# Reshaping an antibody interface against a DUF6984 protein

The starting design is an antibody Fv that sits on strands and neighbouring loops of its target, a DUF6984 family protein from Acaryochloris.

Target sequence: MRPPTELELPILEYLFTMAGLKQIPCSLRLKSMNDGEMGSLLFENLDRIDRRLGETVAQCYFEDSDGTLVSATLNLDQHGALFELDMWKADFSKLQRWPLKEEIRTLP

Starting design: VH: QVQLQQSAAELARPGASVKMSCKASGYTSTRALIHWIKQRPGQGLEWIGYIFPVLDHKEYNQKFRDKTTLTADKSSSTAYMQLSSLTSEDSAVYYCARVENSRNRFEYWGQGTLVTVSA VL: QAVVTQESALTTSPGETVTLTCRSSTGAVTTSNGPNWVQEKPDHLFTGLIGGTSNRIPGVPARFSGSLIGDKAALTITGAQTEDEAIYFCALVIDGDHVFGGGTKLTVL

Backbone model:
Amino acid sequence: MRPPTELELPILEYLFTMAGLKQIPCSLRLKSMNDGEMGSLLFENLDRIDRRLGETVAQCYFEDSDGTLVSATLNLDQHGALFELDMWKADFSKLQRWPLKEEIRTLP
Amino acid sequence: QVQLQQSAAELARPGASVKMSCKASGYTSTRALIHWIKQRPGQGLEWIGYIFPVLDHKEYNQKFRDKTTLTADKSSSTAYMQLSSLTSEDSAVYYCARVENSRNRFEYWGQGTLVTVSA
Amino acid sequence: QAVVTQESALTTSPGETVTLTCRSSTGAVTTSNGPNWVQEKPDHLFTGLIGGTSNRIPGVPARFSGSLIGDKAALTITGAQTEDEAIYFCALVIDGDHVFGGGTKLTVL
Repeated sequence: MRPPTELELPILEYLFTMAGLKQIPCSLRLKSMNDGEMGSLLFENLDRIDRRLGETVAQCYFEDSDGTLVSATLNLDQHGALFELDMWKADFSKLQRWPLKEEIRTLP
Repeated sequence: QVQLQQSAAELARPGASVKMSCKASGYTSTRALIHWIKQRPGQGLEWIGYIFPVLDHKEYNQKFRDKTTLTADKSSSTAYMQLSSLTSEDSAVYYCARVENSRNRFEYWGQGTLVTVSA
Repeated sequence: QAVVTQESALTTSPGETVTLTCRSSTGAVTTSNGPNWVQEKPDHLFTGLIGGTSNRIPGVPARFSGSLIGDKAALTITGAQTEDEAIYFCALVIDGDHVFGGGTKLTVL
């Protein structure tokens, strides 16, 4: 577990604002998930109970530098605790560049 | 538990079109991606393409680009595949396969739709 | 044209450990290829087993595991059972295409 990088902060701040979460993204601890380097993140939870996907509380999309769309979804676990950022690049290739806030769009 | 129900078998004439469906039920995600796969008798599996409805995005294997049209209805969790200009080479079982996160590819499979093209 | 190659057939016995492999014609298999394993049982019953190299799909028995071994993706069945007799396909993403191997027929005697 580590703090977010400076490159990860813009999309985390965007999604936390959209979700109405009070937590400050730079104070979080998280790790990269094994998703083929698309950028998915798992958030630390001090409860050591088996965690499963629960509610989606925010989602957005952006265009990677290679022109491919990326879906970003902020999810809670089944207990309502912060769980994951699911970064899903449409062609399944590795993320080339983390987005700036102005590059982020709301899903319809 | 996600379950995929595909539409019934199709019997068609050469030159016609068929449209089949793949409906997800049970616990499902709105951000799922749906693949379509072809299997002819005695042949392996051939990837046709996928639709990613949340991004309004589709990709096709180039072999099938002029043959297939993929669509989806997000409100009913149903994906569709249309095959056009049918020939005997299109006689096969067609599967949908659904994935609900970025880490996996082919999590849940439908039962298949048999398409038979005969003159 | 990328080709994904699997053993055509393997035989094992109940309780044995067996490893199936998946090779790409374009080079070493990495996590970026997103190796995925699928089981086909009689009557065209397809079940996802492993995604993203090593992620066991929910409901899949723990005896199934995925890994990279050398330049190949691998599916290992630790303590094979008679109901594991099936055809196993791997799939790789290569240059934007999802390419299936020819499948491995596993016999469990």

All structures and outcomes here are computed, and none has been confirmed by experiment. HC and LC mark the antibody's heavy and light chains, each numbered sequentially.

HC Leu33, Phe52 and Val99 gather around target Trp88, while HC Tyr50, HC Arg105 and LC His98 meet target Phe92. HC Ser102 and Arg103 face a polar patch that includes target Glu84 and Asp86. Each candidate is compared with the parent sequence, the best design so far.

## 1. HC Arg31 to Lys, Val54 to Glu and Glu107 to Pro

This candidate is predicted to bind less strongly than the parent sequence. In the parent, HC Arg31 rests on target Thr73 and HC Val54 on target Leu107, while HC Glu107 has no steady contact. The variant cannot be placed reliably. A charge beside a leucine or a proline constraining the loop could be unfavorable, but neither is tested alone.

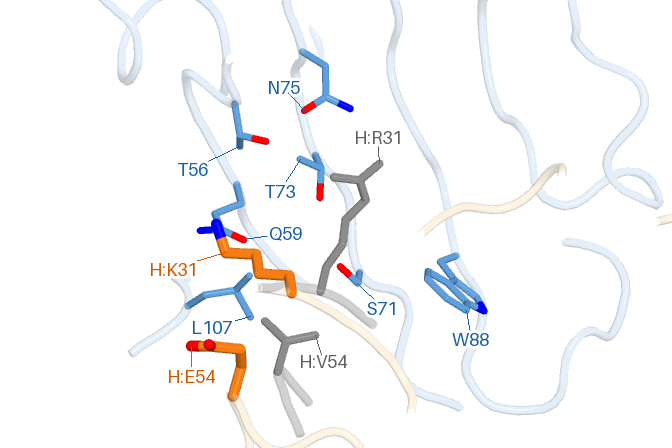
HC Arg31 to Lys and Val54 to Glu are overlaid on the parent pose near target Thr73 and Leu107, with old side chains gray, new ones orange and target residues blue. Here and below, any dashes link polar atoms that lie close in one sampled model; only those that persist from model to model count as bonds in the text.

## 2. HC Asn101 to Met, HC Ser102 to Thr and LC Thr31 to Gly

According to the prediction, this candidate binds far worse than the parent. HC Asn101 and LC Thr31 only graze the target, whereas HC Ser102 hydrogen-bonds to target Ser40, Asp86 and the Met87 backbone. Disturbing that network is a plausible cause, though there is no dependable pose to confirm it.

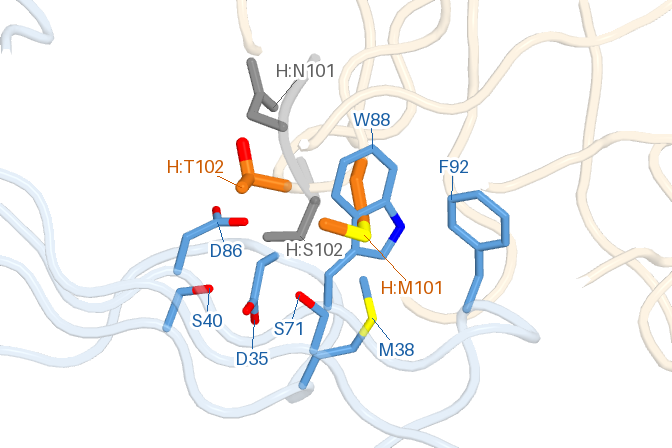
HC Ser102 to Thr and Asn101 to Met are overlaid on the parent pose near target Ser40, Asp86 and Trp88.

## 3. HC Tyr27 to Phe, Ser102 to Thr and Arg105 to Leu

Set against the parent, this candidate shows far inferior predicted binding. HC Tyr27 originally brushes target Gly54, and HC Arg105 lies against target Phe92. Again no reliable pose emerges. The recurring threonine draws suspicion, but its companions could also contribute.

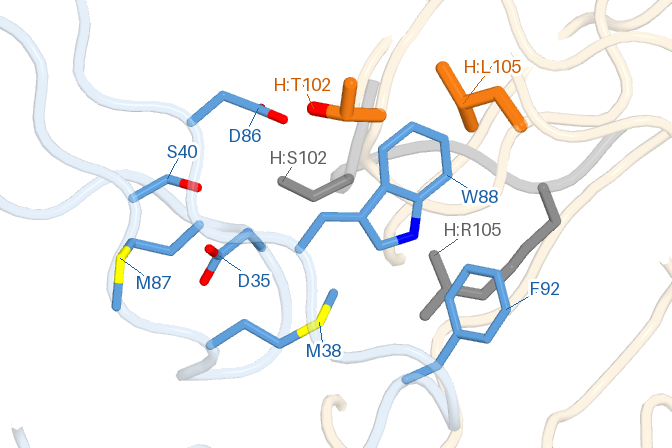
HC Ser102 to Thr and Arg105 to Leu are overlaid on the parent pose near target Asp86 and Phe92.

## 4. HC Phe52 to Tyr, Asn101 to Leu and Arg105 to Lys

Modelled binding under these replacements is severely impaired. In the parent, HC Phe52 contacts target Trp88 and Ala90, HC Asn101 skims Trp88, and HC Arg105 meets target Phe92. The surroundings of both target rings change at once, and the uncertain pose leaves the cause open.

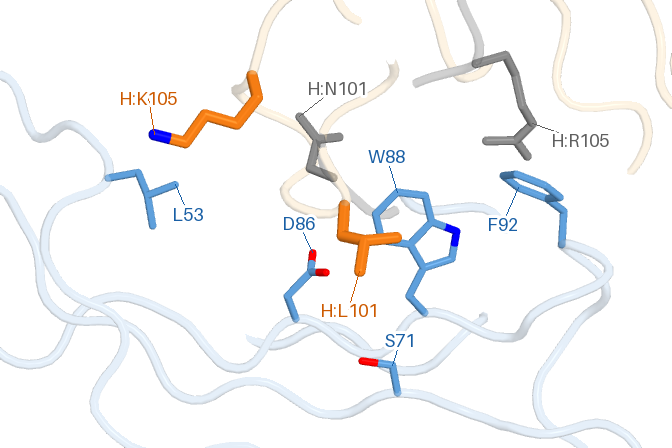
HC Asn101 to Leu and Arg105 to Lys are overlaid on the parent pose near target Trp88 and Phe92.

## 5. HC Tyr27 to Gly, Tyr50 to Phe and Leu55 to Asp

This candidate is expected to bind much less strongly. In the parent, HC Tyr50 hydrogen-bonds to the target Ala90 backbone, and HC Leu55 covers target Tyr61, Leu69, Val70, Ser71 and Ala90. Phenylalanine lacks the hydroxyl, aspartate brings charge to a mostly nonpolar patch, and glycine may loosen its loop. Without a trustworthy pose, each is only a possible cause.

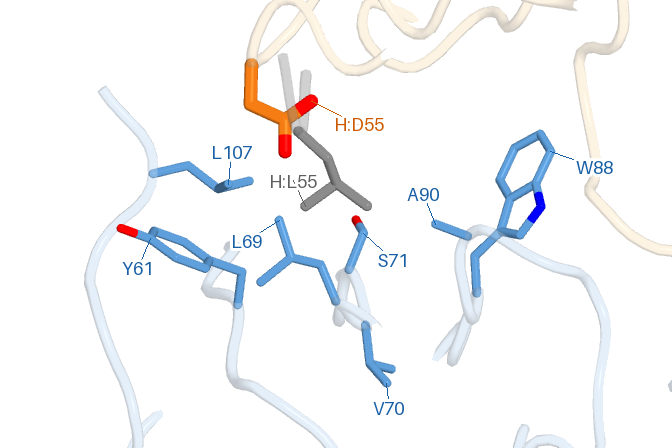
HC Leu55 to Asp is overlaid on the parent pose near target Tyr61, Leu69 and Val70.

## 6. HC Phe52 to Trp

The prediction has this candidate binding worse than the parent. The larger ring keeps target Trp88 and Ala90 and adds Ser71. Despite some new contacts elsewhere, HC Tyr50, Val54 and Leu55 lose their respective contacts with target Phe92, Leu107 and Val70. Accommodating the indole in this setting may cost more packing than it supplies.

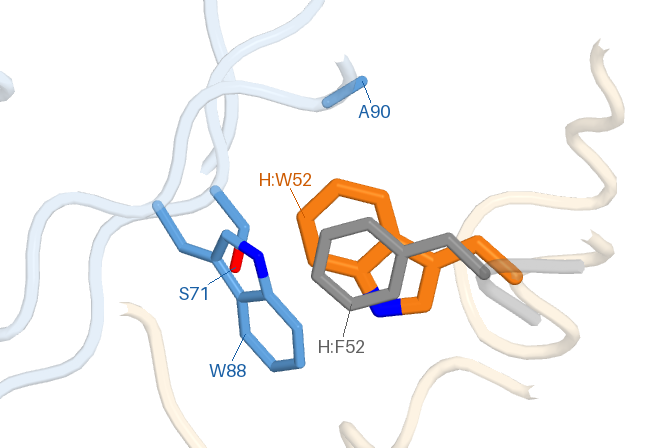
HC Phe52 to Trp is shown with target Ser71, Trp88 and Ala90.

## 7. HC His57 to Tyr

Compared with the parent, this candidate has superior computed binding. Histidine contacts target Ala90, and the longer tyrosine reaches Asp91 as well. HC Arg31 gains a hydrogen bond to target Ser71, while HC Leu55 loses target Tyr61. Broader coverage of the target loop may explain the gain, and HC Tyr57 is carried forward.

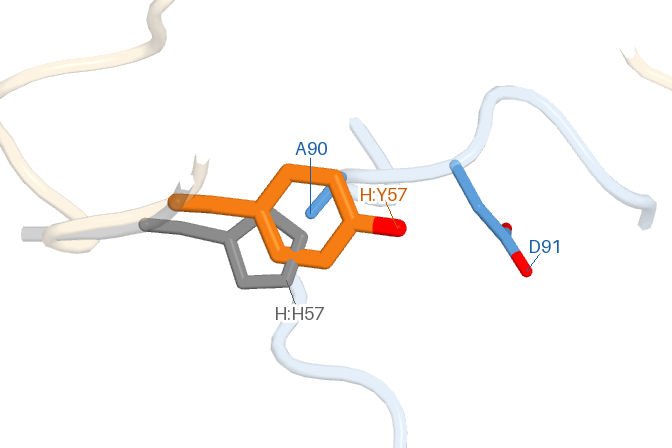
HC His57 to Tyr is shown with target Ala90 and Asp91.

## 8. HC Arg103 to Pro

Binding with this replacement is predicted to be greatly impaired. The arginine forms salt bridges with target Glu84 and Asp86 and lies along Met33 and Asp35. The variant has no reliable pose. Proline cannot pair with those acids and also restricts the backbone, so either lost charge or altered loop shape could be responsible.

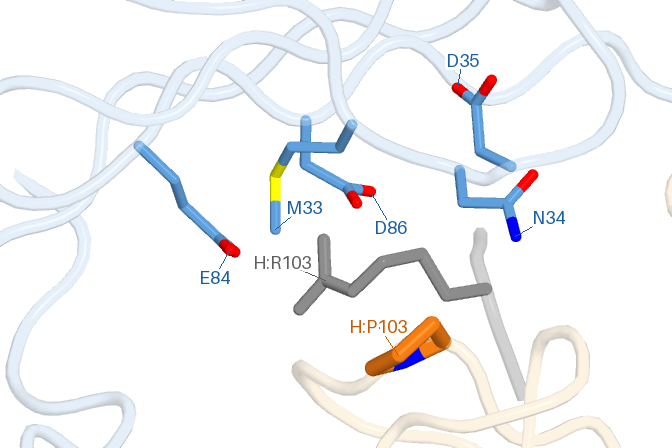
HC Arg103 to Pro is overlaid on the parent pose near target Glu84 and Asp86.

## 9. HC Ser102 to Thr

This candidate is predicted to bind less strongly. Threonine keeps a hydrogen bond to target Asp86 and contact with Trp88, but loses the bonds to target Ser40 and Met87, along with its own backbone bond to Asp86. The pose shifts, suggesting that even an extra methyl group is awkward here. That penalty may account for part of the losses in candidates 2 and 3.

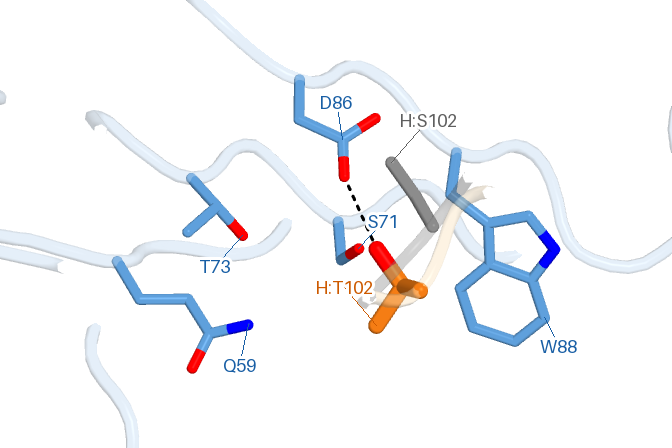
HC Ser102 to Thr is shown near target Asp86 and Trp88, with the parent overlaid on the new pose.

## 10. HC Asn101 to Leu

According to the prediction, this candidate binds better than the parent. Asparagine scarcely reaches target Asp86 and Trp88, whereas leucine settles against both, and its nonpolar surface plausibly suits the indole. The pose shifts: the HC Thr30 backbone bonds to target Gln59, and HC Arg31 trades target Ser71 for Leu53 and the Gly54 backbone. HC Leu33 and Tyr50 release target Phe92.

HC Leu101 joins the parent sequence. It was also in candidate 4, showing that a losing combination can hide a useful replacement.

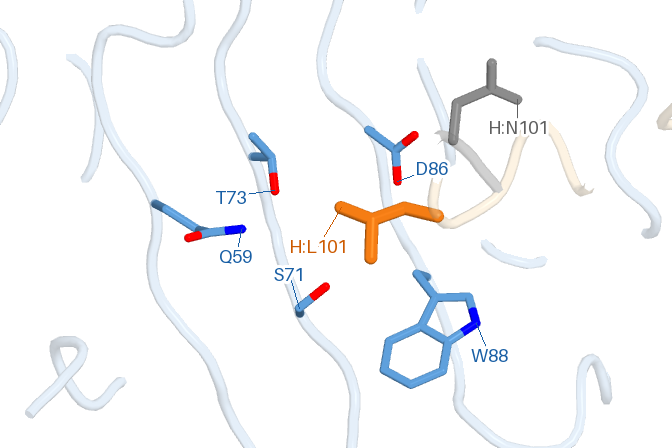
HC Asn101 to Leu is shown with target Gln59, Asp86 and Trp88.

## 11. HC Glu100 to Val, HC Arg103 to Asn and LC Gly96 to His

Against the parent, this candidate's modelled binding is far inferior. HC Glu100 and LC Gly96 make only marginal contact in the parent, but HC Arg103 forms a salt bridge with target Glu84. Losing that charge fits candidate 8, although the accompanying replacements and unresolved pose prevent a firm assignment.

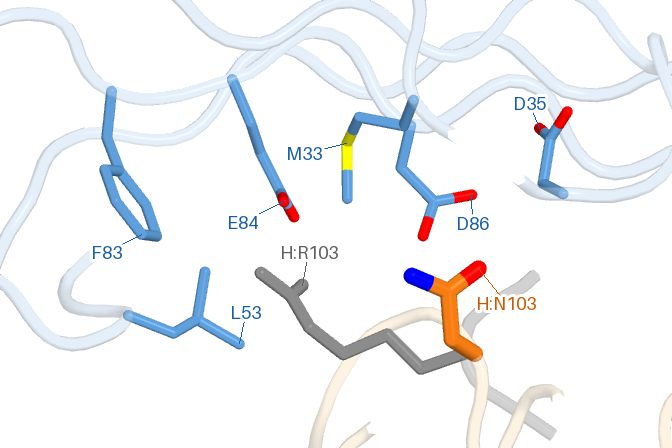
HC Arg103 to Asn is overlaid on the parent pose near target Glu84 and Asp86.

## 12. HC Phe52 to Trp, Val99 to Thr and Arg105 to Lys

Predicted binding under these replacements is improved, and all three are carried forward. In the current parent, HC Phe52 touches only target Trp88, while tryptophan also spans Leu69 and Ser71. HC positions 99 and 105 have no steady target contact before or after. Elsewhere, HC Thr30 adds a hydrogen bond to target Gln59, HC Arg103 reaches target Leu53, and HC Tyr57 loses target Trp88.

Tryptophan alone was unfavorable in candidate 6. The shifted pose may now accommodate it, or its companions may supply the benefit.

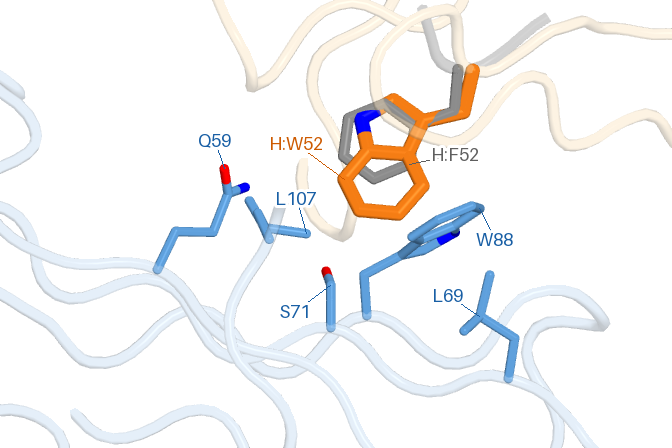
HC Phe52 to Trp is shown with target Leu69, Ser71 and Trp88.

## 13. HC Arg31 to Gln, Trp52 to Phe and Leu101 to Gln

This candidate is expected to bind much less strongly. HC position 31 exchanges target Leu53, Gly54 and Thr56 for Thr73 and Asp86. The smaller ring at HC 52 gives up target Leu69 and Ser71, and HC Gln101 still meets target Trp88, but with a polar side chain. Reduced nonpolar packing is a reasonable inference, though no replacement is isolated.

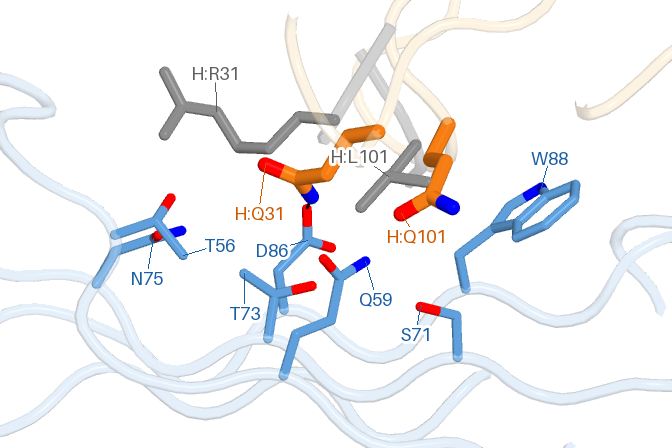
HC Arg31 to Gln and Leu101 to Gln are shown with target Thr73, Asp86 and Trp88.

## 14. HC Ser102 to Asn

The prediction places this candidate's binding below the parent's. Serine bonds to target Asp86 and touches Trp88. Asparagine bonds to target Asp35, Ser40 and the Met87 backbone, reaches Asp86 through its own backbone, and contacts Met38 and Trp88. These richer contacts do not explain the loss, although burying a larger polar group may carry a cost.

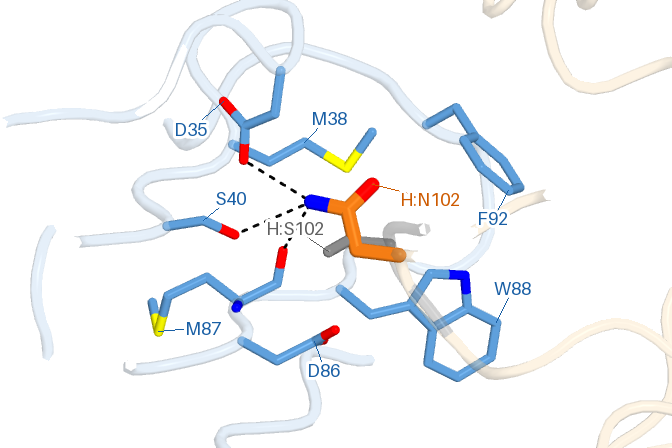
HC Ser102 to Asn is shown with target Asp35, Ser40, Asp86 and Met87.

## 15. HC Leu101 to Lys

Set beside the parent, this candidate has far inferior predicted binding. Leucine's packing against target Trp88 dwindles to a glancing touch. The HC Thr30 backbone bond to target Gln59 disappears, as does contact between HC Arg103 and target Leu53. A flexible, charged side chain seems a poor substitute for compact nonpolar bulk here.

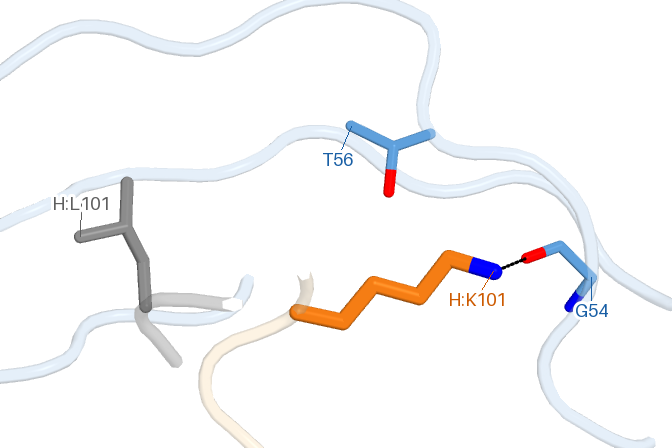
HC Leu101 to Lys is shown near target Gly54 and Thr56, with the parent overlaid on the new pose.

## 16. HC Ser102 to Val

Computed binding with this replacement is sharply impaired. Valine touches target Asp86 without hydrogen-bonding to it and loses Trp88. Gains elsewhere, including a salt bridge from HC Arg103 to Asp86, come with losses at HC Thr30, Arg31 and Val54. Taken with threonine and asparagine, this suggests that the site needs both small size and hydrogen bonding.

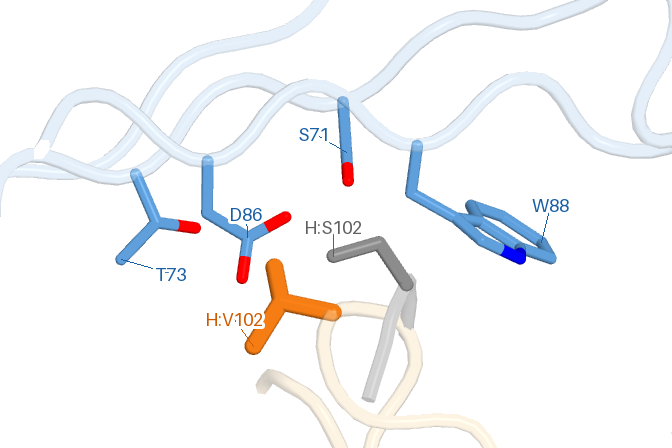
HC Ser102 to Val is shown near target Asp86 and Trp88, with the parent overlaid on the new pose.

## The resulting design and what the target favors

Candidate 12 is the best overall, with far better predicted binding than the start. It carries HC Phe52 to Trp, His57 to Tyr, Val99 to Thr, Asn101 to Leu and Arg105 to Lys.

Final design: VH: QVQLQQSAAELARPGASVKMSCKASGYTSTRALIHWIKQRPGQGLEWIGYIWPVLDYKEYNQKFRDKTTLTADKSSSTAYMQLSSLTSEDSAVYYCARTELSRNKFEYWGQGTLVTVSA VL: QAVVTQESALTTSPGETVTLTCRSSTGAVTTSNGPNWVQEKPDHLFTGLIGGTSNRIPGVPARFSGSLIGDKAALTITGAQTEDEAIYFCALVIDGDHVFGGGTKLTVL

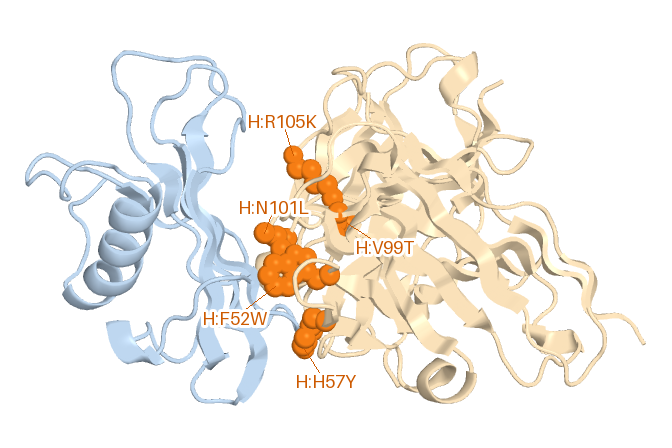
The final complex shows the target in pale blue and the antibody in pale orange, with side chains that differ from the start as orange spheres.

The predictions favor nonpolar and aromatic packing around target Trp88, supplied by HC Leu33, Tyr50, Trp52 and Leu101. HC Val54, Leu55 and Tyr57 extend it across target Tyr61, Leu69, Ala90 and Leu107. HC Tyr57 and Leu101 each help as single replacements, while HC Trp52 is supported only in combination. Around this core, HC Thr30 and Arg31 bond to target Gln59 and Thr56 respectively, LC Thr31 bonds to target Asn34, and HC Asn104 and LC Val93 cover target Phe92.

At the acidic patch, the predictions favor a small serine at HC 102 for target Asp86 and a positive arginine at HC 103 for target Glu84. They argue against enlarging HC 102, placing lysine at HC 101 or proline at HC 103 and, less certainly, putting acids at HC 54 or 55.